The target was the bifunctional (p)ppGpp synthetase/guanosine-3',5'-bis(diphosphate) 3'-pyrophosphohydrolase.

Target sequence: MSTLERAIVVATRAHEGQYDKGGAAYILHPLRVMMQVSTPEQRIVAVLHDVIEDTPLTLSDLAREGFTLKILAALLALSRRDGESYEDFVVRLGCDPLARTVKMADLADNSDLSRIACPGPADLARLARYRQASAYLQALA

Starting antibody Fv, numbered sequentially along each chain: VH: EVKLVESGPELKKPGETVKISCKASGFIFTNNFMNWVKQAPGKGLKWMGWIDAGYGYTTYADDFKGRFAFSLETSASTAYLQINNLKNEDTATYFCARVEYTELYMDYWGQGTTLTVSS VL: DIVMTQAPATLSVTPGDRVSLSCRASQSVSNYLYWYQQKSHESPRLLLKYVSTLVSGIPSRFSGSGSGSDFTLTINSVEPEDVGMYYCQNSETAFATFGGGTKLEIK

Here is the predicted structure of the unmutated complex.
Amino acid sequence: MSTLERAIVVATRAHEGQYDKGGAAYILHPLRVMMQVSTPEQRIVAVLHDVIEDTPLTLSDLAREGFTLKILAALLALSRRDGESYEDFVVRLGCDPLARTVKMADLADNSDLSRIACPGPADLARLARYRQASAYLQALA
Amino acid sequence: EVKLVESGPELKKPGETVKISCKASGFIFTNNFMNWVKQAPGKGLKWMGWIDAGYGYTTYADDFKGRFAFSLETSASTAYLQINNLKNEDTATYFCARVEYTELYMDYWGQGTTLTVSS
Amino acid sequence: DIVMTQAPATLSVTPGDRVSLSCRASQSVSNYLYWYQQKSHESPRLLLKYVSTLVSGIPSRFSGSGSGSDFTLTINSVEPEDVGMYYCQNSETAFATFGGGTKLEIK
């Protein structure tokens, strides 16, 4: 029921028609993050990690798909709350081992400069923030 | 020091509406799923569903889709169970229970709210 | 959904007895199996989490075992204070499911 294959189908359908800044299908980002982690639970969370933030699907929809409460809690941990600073968000998600592992892979994918043709000051500032967050999460081991 | 305090007993007639509260203290309210559990007189525990306190997403067990609604007042660290169009079969004790996001079990329970629905 | 079946429905024992309460799931669940105790007129209390992990403050006479679809709560030497209802619950999905309960009573 709550299999990795099912999660890939759900994420692919939910992100259909979405594109990144470079014009590539958005689903490629969750798929790359999924491939950077190792356990089935980690991969399920990785491929779904943007679904509740970026698509019409809700956590309740994912519950009906048969994903565990552990997976749902990790997805919520990976979702920034209204009014939450980025620093507070990273501290909060770091308390969830599943979310922490997936976030480190997410940050690694988002920090890949090879996909940014001409990085500007905003890109470099964002990269610095991502590196700080990654270092923090790595120290929590 | 973790506490869940539910509102007091309710006596209602069929067709009315009731709203039961569950006030939390001693923990970070928004990092939890707040669960509701029904126990009819002399019967077992029946899970009704949860509301996630961080975002307000709800999940209802099949038997509790329809007349039942979970809600929150986050500033008051309070979860609510509303039951519309009350029926005699709604006579029960209703418990709230928390599940922390990183855990998968109900470690703290409210004291229960007794609801009696009778003509 | 997963159905949890507990047996026996009622268990009458003498203090000091070793007793076992059965919980069977309708399909295999991993270690997302929990046991609760409910004394008369009280809220349920968590006894065991993840099949066999004893919750802090629970007496060591309680233990849990099992895997897959068959689980057991064991009380090594029943005390009079153990009278009450015992429920198993799984959370293999986002839907919590309780068993029907076993009533433990003293002869």

Every structure and binding outcome described here was computed, and none was measured.

## Step 1: light Ala94

Light alanine 94, in CDR-L3, was mutated to threonine. The alanine had rested against target Ala63 and formed a backbone-to-backbone hydrogen bond with target Phe67. The mutation was predicted to be severely damaging, and the parent sequence was kept. No reliable bound structure emerged. With the two backbones so close, there may have been too little room for a branched side chain.

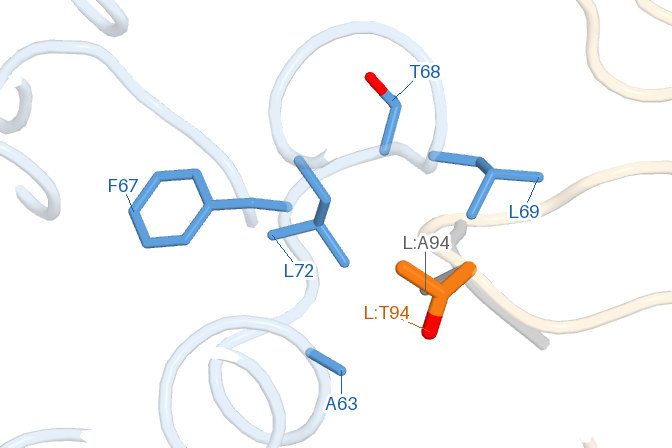
Light alanine 94 to threonine, overlaid on the parent pose, with the old side chain in gray, the new one in orange, and target residues including Ala63, Phe67 and Leu69 in blue. Dashes in these pictures mark polar contacts in a single prediction; some don't hold up in repeat predictions, and the text doesn't count them.

## Step 2: heavy Tyr55

Heavy tyrosine 55, in CDR-H2, became aspartate. The tyrosine had lain against target Leu76, Ser79 and Arg81, hydrogen bonding to the backbone of the first two. This variant was expected to be a much weaker binder and was dropped. It could not be placed on the target with confidence. Although a negative charge might seem suited to a nearby arginine, aspartate probably could not replace the broad surface of the ring.

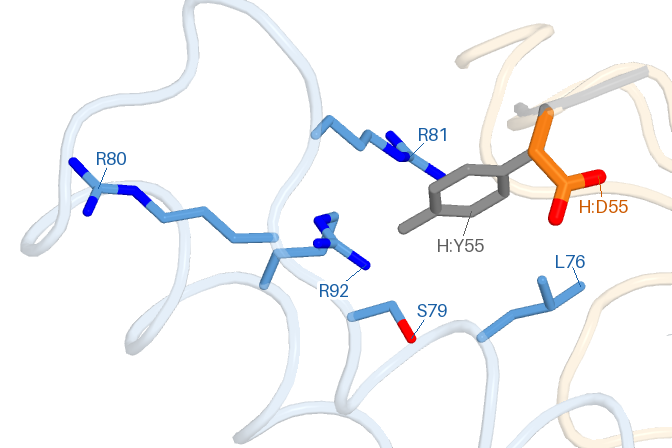
Heavy tyrosine 55 to aspartate, overlaid on the parent pose beside target Leu76, Ser79, Arg80, Arg81 and Arg92.

## Step 3: light Ala94

Light alanine 94 was changed to tyrosine, replacing the methyl group that touched target Ala63 next to the backbone bond with target Phe67. The prediction was that this would be highly damaging, so alanine stayed. Again there was no dependable model of the complex. A site that appeared cramped for threonine was unlikely to accommodate an aromatic ring.

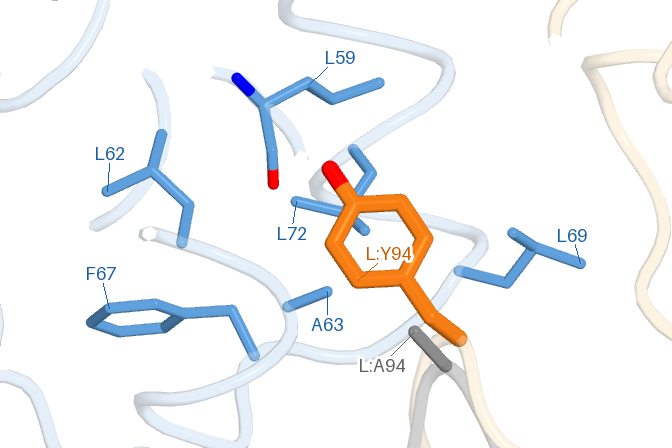
Light alanine 94 to tyrosine, overlaid on the parent pose near target Leu59, Leu62, Ala63, Phe67, Leu69 and Leu72.

## Step 4: heavy Asp52

In CDR-H2, heavy aspartate 52 was mutated to phenylalanine. The aspartate had contacted target Leu76. A far weaker binder was expected, and the mutation was not carried forward. The binding position became uncertain, leaving no new contacts to interpret. Phenylalanine is a natural partner for leucine, but it may have been too bulky here, or the aspartate may have helped shape its own loop.

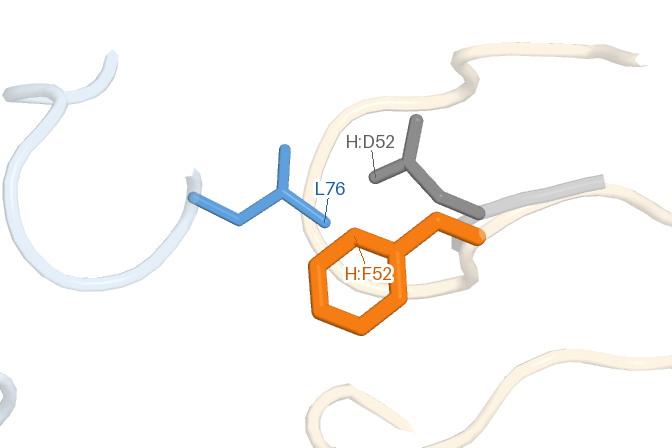
Heavy aspartate 52 to phenylalanine, shown with target Leu76.

## Step 5: heavy Tyr57

Heavy tyrosine 57, also in CDR-H2, was replaced by proline. Its ring had covered target Thr58, Leu59 and Leu76. The change was predicted to be very damaging, and the parent sequence stood. No trustworthy pose was obtained. Losing the ring's reach across those residues was a likely cause, and proline's restricted backbone could have added strain.

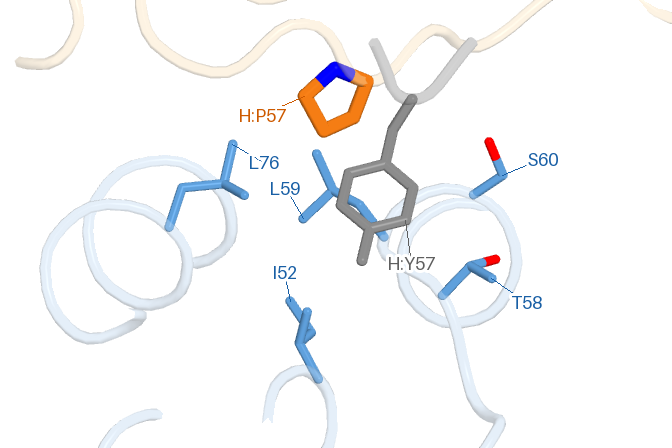
Heavy tyrosine 57 to proline, with target Ile52, Thr58, Leu59, Ser60 and Leu76.

## Step 6: heavy Leu104

Heavy leucine 104, in CDR-H3, was mutated to glutamate. The leucine had touched target Leu69 and Lys70. The variant was expected to be a stronger binder, and it became the parent sequence.

The glutamate kept the Lys70 contact, gave up Leu69, and sat near the like charge of target Glu41. Elsewhere, heavy Trp50 reached target Ala63, light Tyr32 met target Met1, and light Glu92 gained a hydrogen bond to the Met1 backbone. An acid beside lysine may have been favorable, although no salt bridge was modelled. The added contacts could equally have accounted for the gain.

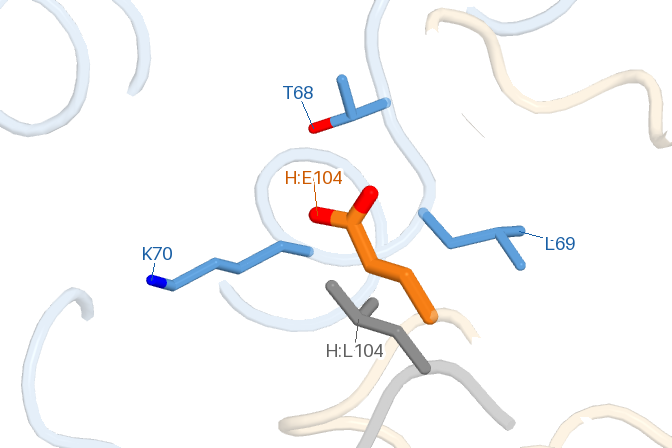
Heavy leucine 104 to glutamate, next to target Thr68, Leu69 and Lys70.

## Step 7: light Glu92

Light glutamate 92, in CDR-L3, became tyrosine. It had leaned on target Met1 and hydrogen bonded to that residue's backbone through both its own backbone and its side chain. The mutation was predicted to be tolerated, with no clear gain, so the parent sequence was retained. Tyrosine preserved the packing and the bond between backbones but lost the side-chain bond. That bond was apparently dispensable, or the ring compensated for it.

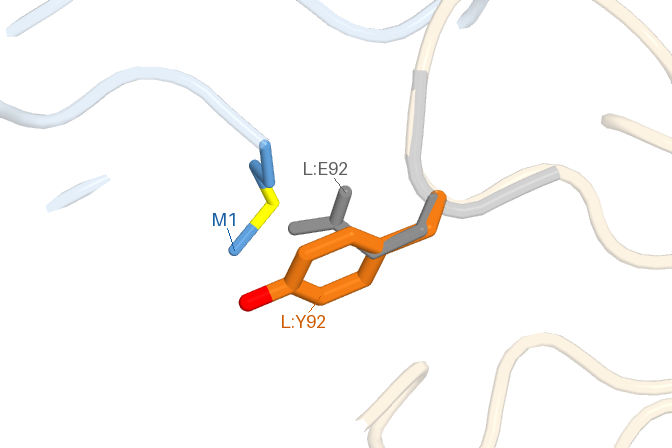
Light glutamate 92 to tyrosine, alongside target Met1.

## Step 8: heavy Tyr57

Heavy tyrosine 57, which spanned target Thr58, Leu59 and Leu76, was mutated to leucine. The result was expected to be a much weaker binder and was set aside.

Leucine reached only Leu59. Heavy Trp50 lost target Ala63, and heavy Thr58 lost its backbone hydrogen bond to target Ser60. Around target Arg64, heavy Tyr60 formed a backbone hydrogen bond and heavy Asp62 a salt bridge, while heavy Lys65 brought a like charge close. The interface seemed to have shifted around the shorter side chain, and the new polar contacts did not make up the loss.

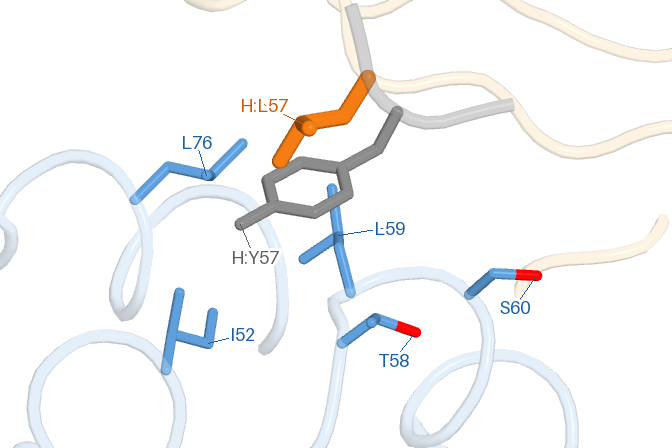
Heavy tyrosine 57 to leucine, shown against target Ile52, Thr58, Leu59, Ser60 and Leu76.

## Step 9: heavy Thr58

Heavy threonine 58, in CDR-H2, was changed to valine. Its backbone had hydrogen bonded to target Ser60. Predicted binding was essentially unchanged, making this a tolerated mutation, but it was not adopted. Valine made the same bond. Since the contact ran through the main chain, a side chain of similar shape could presumably serve without the hydroxyl.

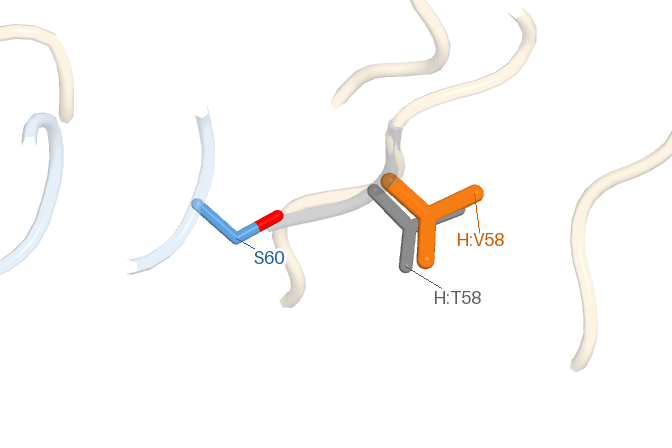
Heavy threonine 58 to valine, beside target Ser60.

## Step 10: heavy Tyr57

Heavy tyrosine 57 was mutated to isoleucine, altering the side chain that lay over target Thr58, Leu59 and Leu76. This was predicted to be strongly damaging, and tyrosine remained. Like leucine, isoleucine touched only Leu59. Heavy Trp50 again lost target Ala63, and heavy Lys65 again approached target Arg64. Together, the three substitutions suggested that hydrophobicity was not enough and that the site needed the length and flat face of the ring.

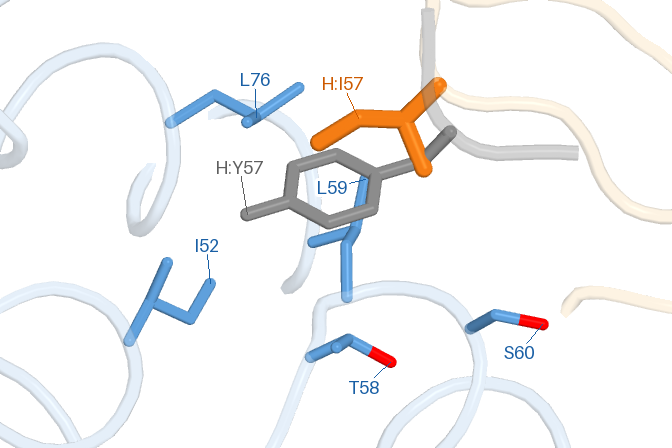
Heavy tyrosine 57 to isoleucine, near target Ile52, Thr58, Leu59, Ser60 and Leu76.

## Step 11: light Ala94

Light alanine 94 was replaced by tryptophan. In the current parent sequence, the alanine touched target Ala63 and Leu69 and kept its backbone bond to target Phe67. The variant was expected to be a far weaker binder and was discarded. It yielded no credible bound arrangement, consistent with a space too tight for the large indole ring.

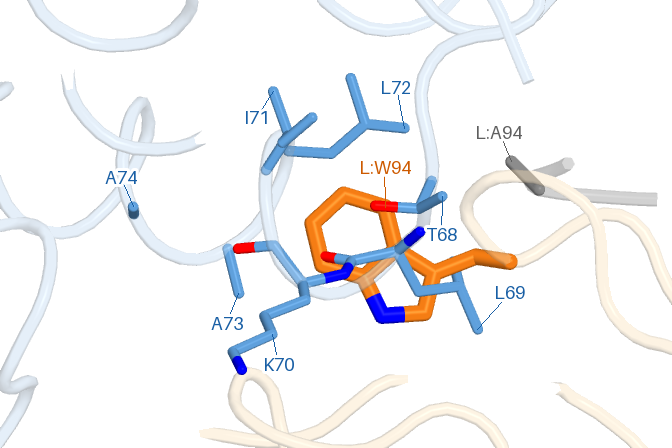
Light alanine 94 to tryptophan, overlaid on the parent pose with target residues Thr68 through Ala74.

## Step 12: light Ala94

Light alanine 94, nestled between target Ala63 and Leu69 and bonded to the target Phe67 backbone, was mutated to serine. The change was predicted to be damaging, though less so than the others at this position, and the parent sequence was kept. Serine held the Phe67 bond and the Leu69 contact but lost Ala63. It was probably small enough to fit, while its hydroxyl suited the nonpolar surroundings less well than a plain methyl group.

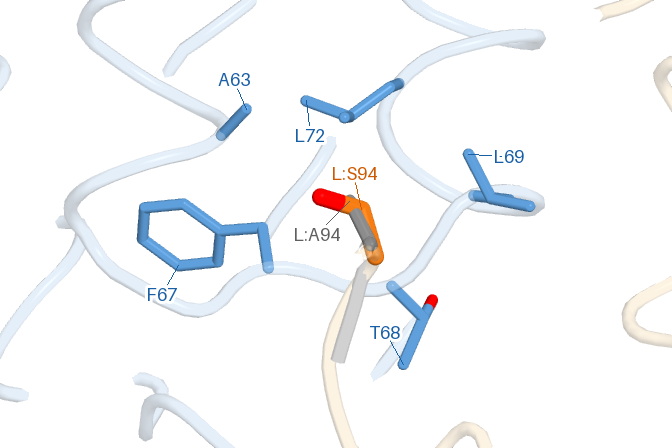
Light alanine 94 to serine, with target Ala63, Phe67, Thr68, Leu69 and Leu72.

## Step 13: heavy Tyr55

Heavy tyrosine 55 was mutated to phenylalanine. At this stage the tyrosine contacted target Leu76 and Arg81, and hydrogen bonded to target Arg92 and to the backbone of target Leu76 and Ser79. The mutation was predicted to be advantageous and was carried into the parent sequence.

Phenylalanine gave up those hydrogen bonds but lay against Leu76, Ser79, Arg80 and Arg81, while heavy Trp50 lost its contact with target Ala63. Without the hydroxyl, the ring may have settled more closely against this target loop. Taken with the aspartate result, this pointed to aromatic packing as the position's main contribution.

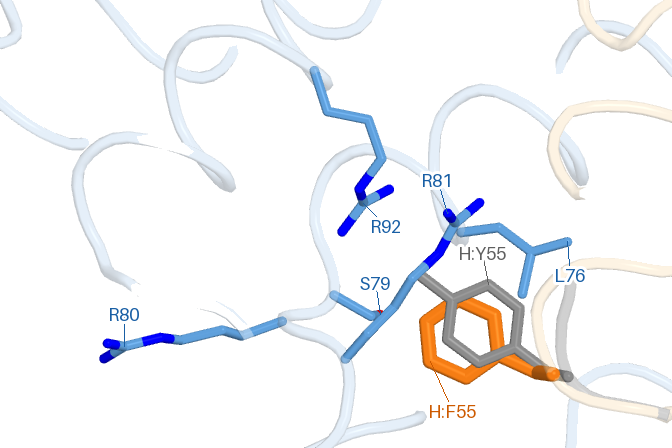
Heavy tyrosine 55 to phenylalanine, among target Leu76, Ser79, Arg80, Arg81 and Arg92.

## Step 14: heavy Phe33

Heavy phenylalanine 33, in CDR-H1, became leucine. The ring had sat on one face of a target helix, touching Leu69, Leu72, Ala73 and Leu76. A much weaker binder was expected, so phenylalanine was retained.

Leucine contacted only Leu69. Heavy Trp50 lost target Leu72, light Ala94 lost target Leu69, and light Glu92 lost a hydrogen bond to target Met1. Heavy Thr59 gained a hydrogen bond to target Ser60, heavy Glu104 touched Leu69, and heavy Lys65 moved near the like-charged target Arg64. The smaller side chain likely left the hydrophobic center underfilled and unsettled its neighbors.

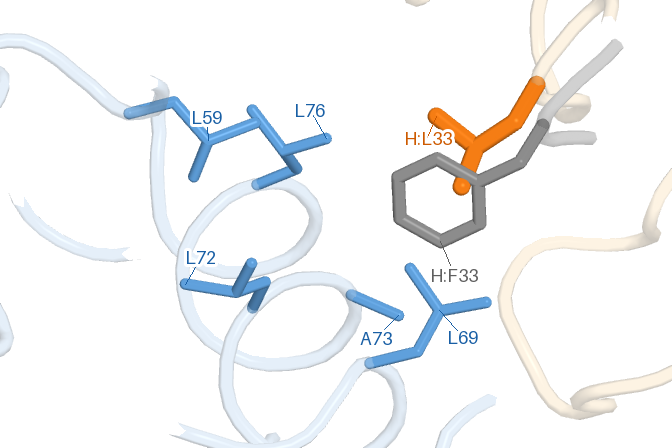
Heavy phenylalanine 33 to leucine, facing target Leu59, Leu69, Leu72, Ala73 and Leu76.

## The final design

The best design carried two mutations, heavy leucine 104 to glutamate and heavy tyrosine 55 to phenylalanine. It was expected to be a much stronger binder than the starting antibody, and its interface was modelled with confidence.

Final sequence: VH: EVKLVESGPELKKPGETVKISCKASGFIFTNNFMNWVKQAPGKGLKWMGWIDAGFGYTTYADDFKGRFAFSLETSASTAYLQINNLKNEDTATYFCARVEYTEEYMDYWGQGTTLTVSS VL: DIVMTQAPATLSVTPGDRVSLSCRASQSVSNYLYWYQQKSHESPRLLLKYVSTLVSGIPSRFSGSGSGSDFTLTINSVEPEDVGMYYCQNSETAFATFGGGTKLEIK

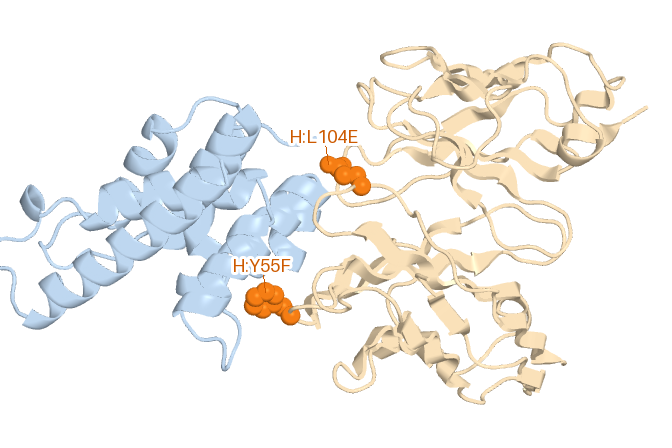
The whole final complex, with the target in pale blue, the antibody in pale orange, and the side chains of heavy Phe55 and Glu104 as orange spheres.

## What the predictions favored

The predictions favored aromatic cover over the target's helical patch of Leu59, Leu69, Leu72, Ala73 and Leu76. Heavy Phe33 and Tyr57 supplied it, with the untested heavy Trp50 and Tyr101 alongside. At the patch's edge, heavy position 55 did best with phenylalanine against target Leu76 and the Ser79 to Arg81 loop. Glutamate was preferred to leucine at heavy position 104, beside target Lys70. Light position 94 called for a tiny nonpolar side chain, alanine, next to the backbone bond with target Phe67. Heavy position 58 and light position 92 each accepted a substitution that preserved their backbone bonds.

The changes to avoid, by these predictions, were aliphatic replacements for the rings at heavy 33 and 57, aspartate at heavy 55, phenylalanine in place of heavy Asp52, and anything larger or more polar than alanine at light 94.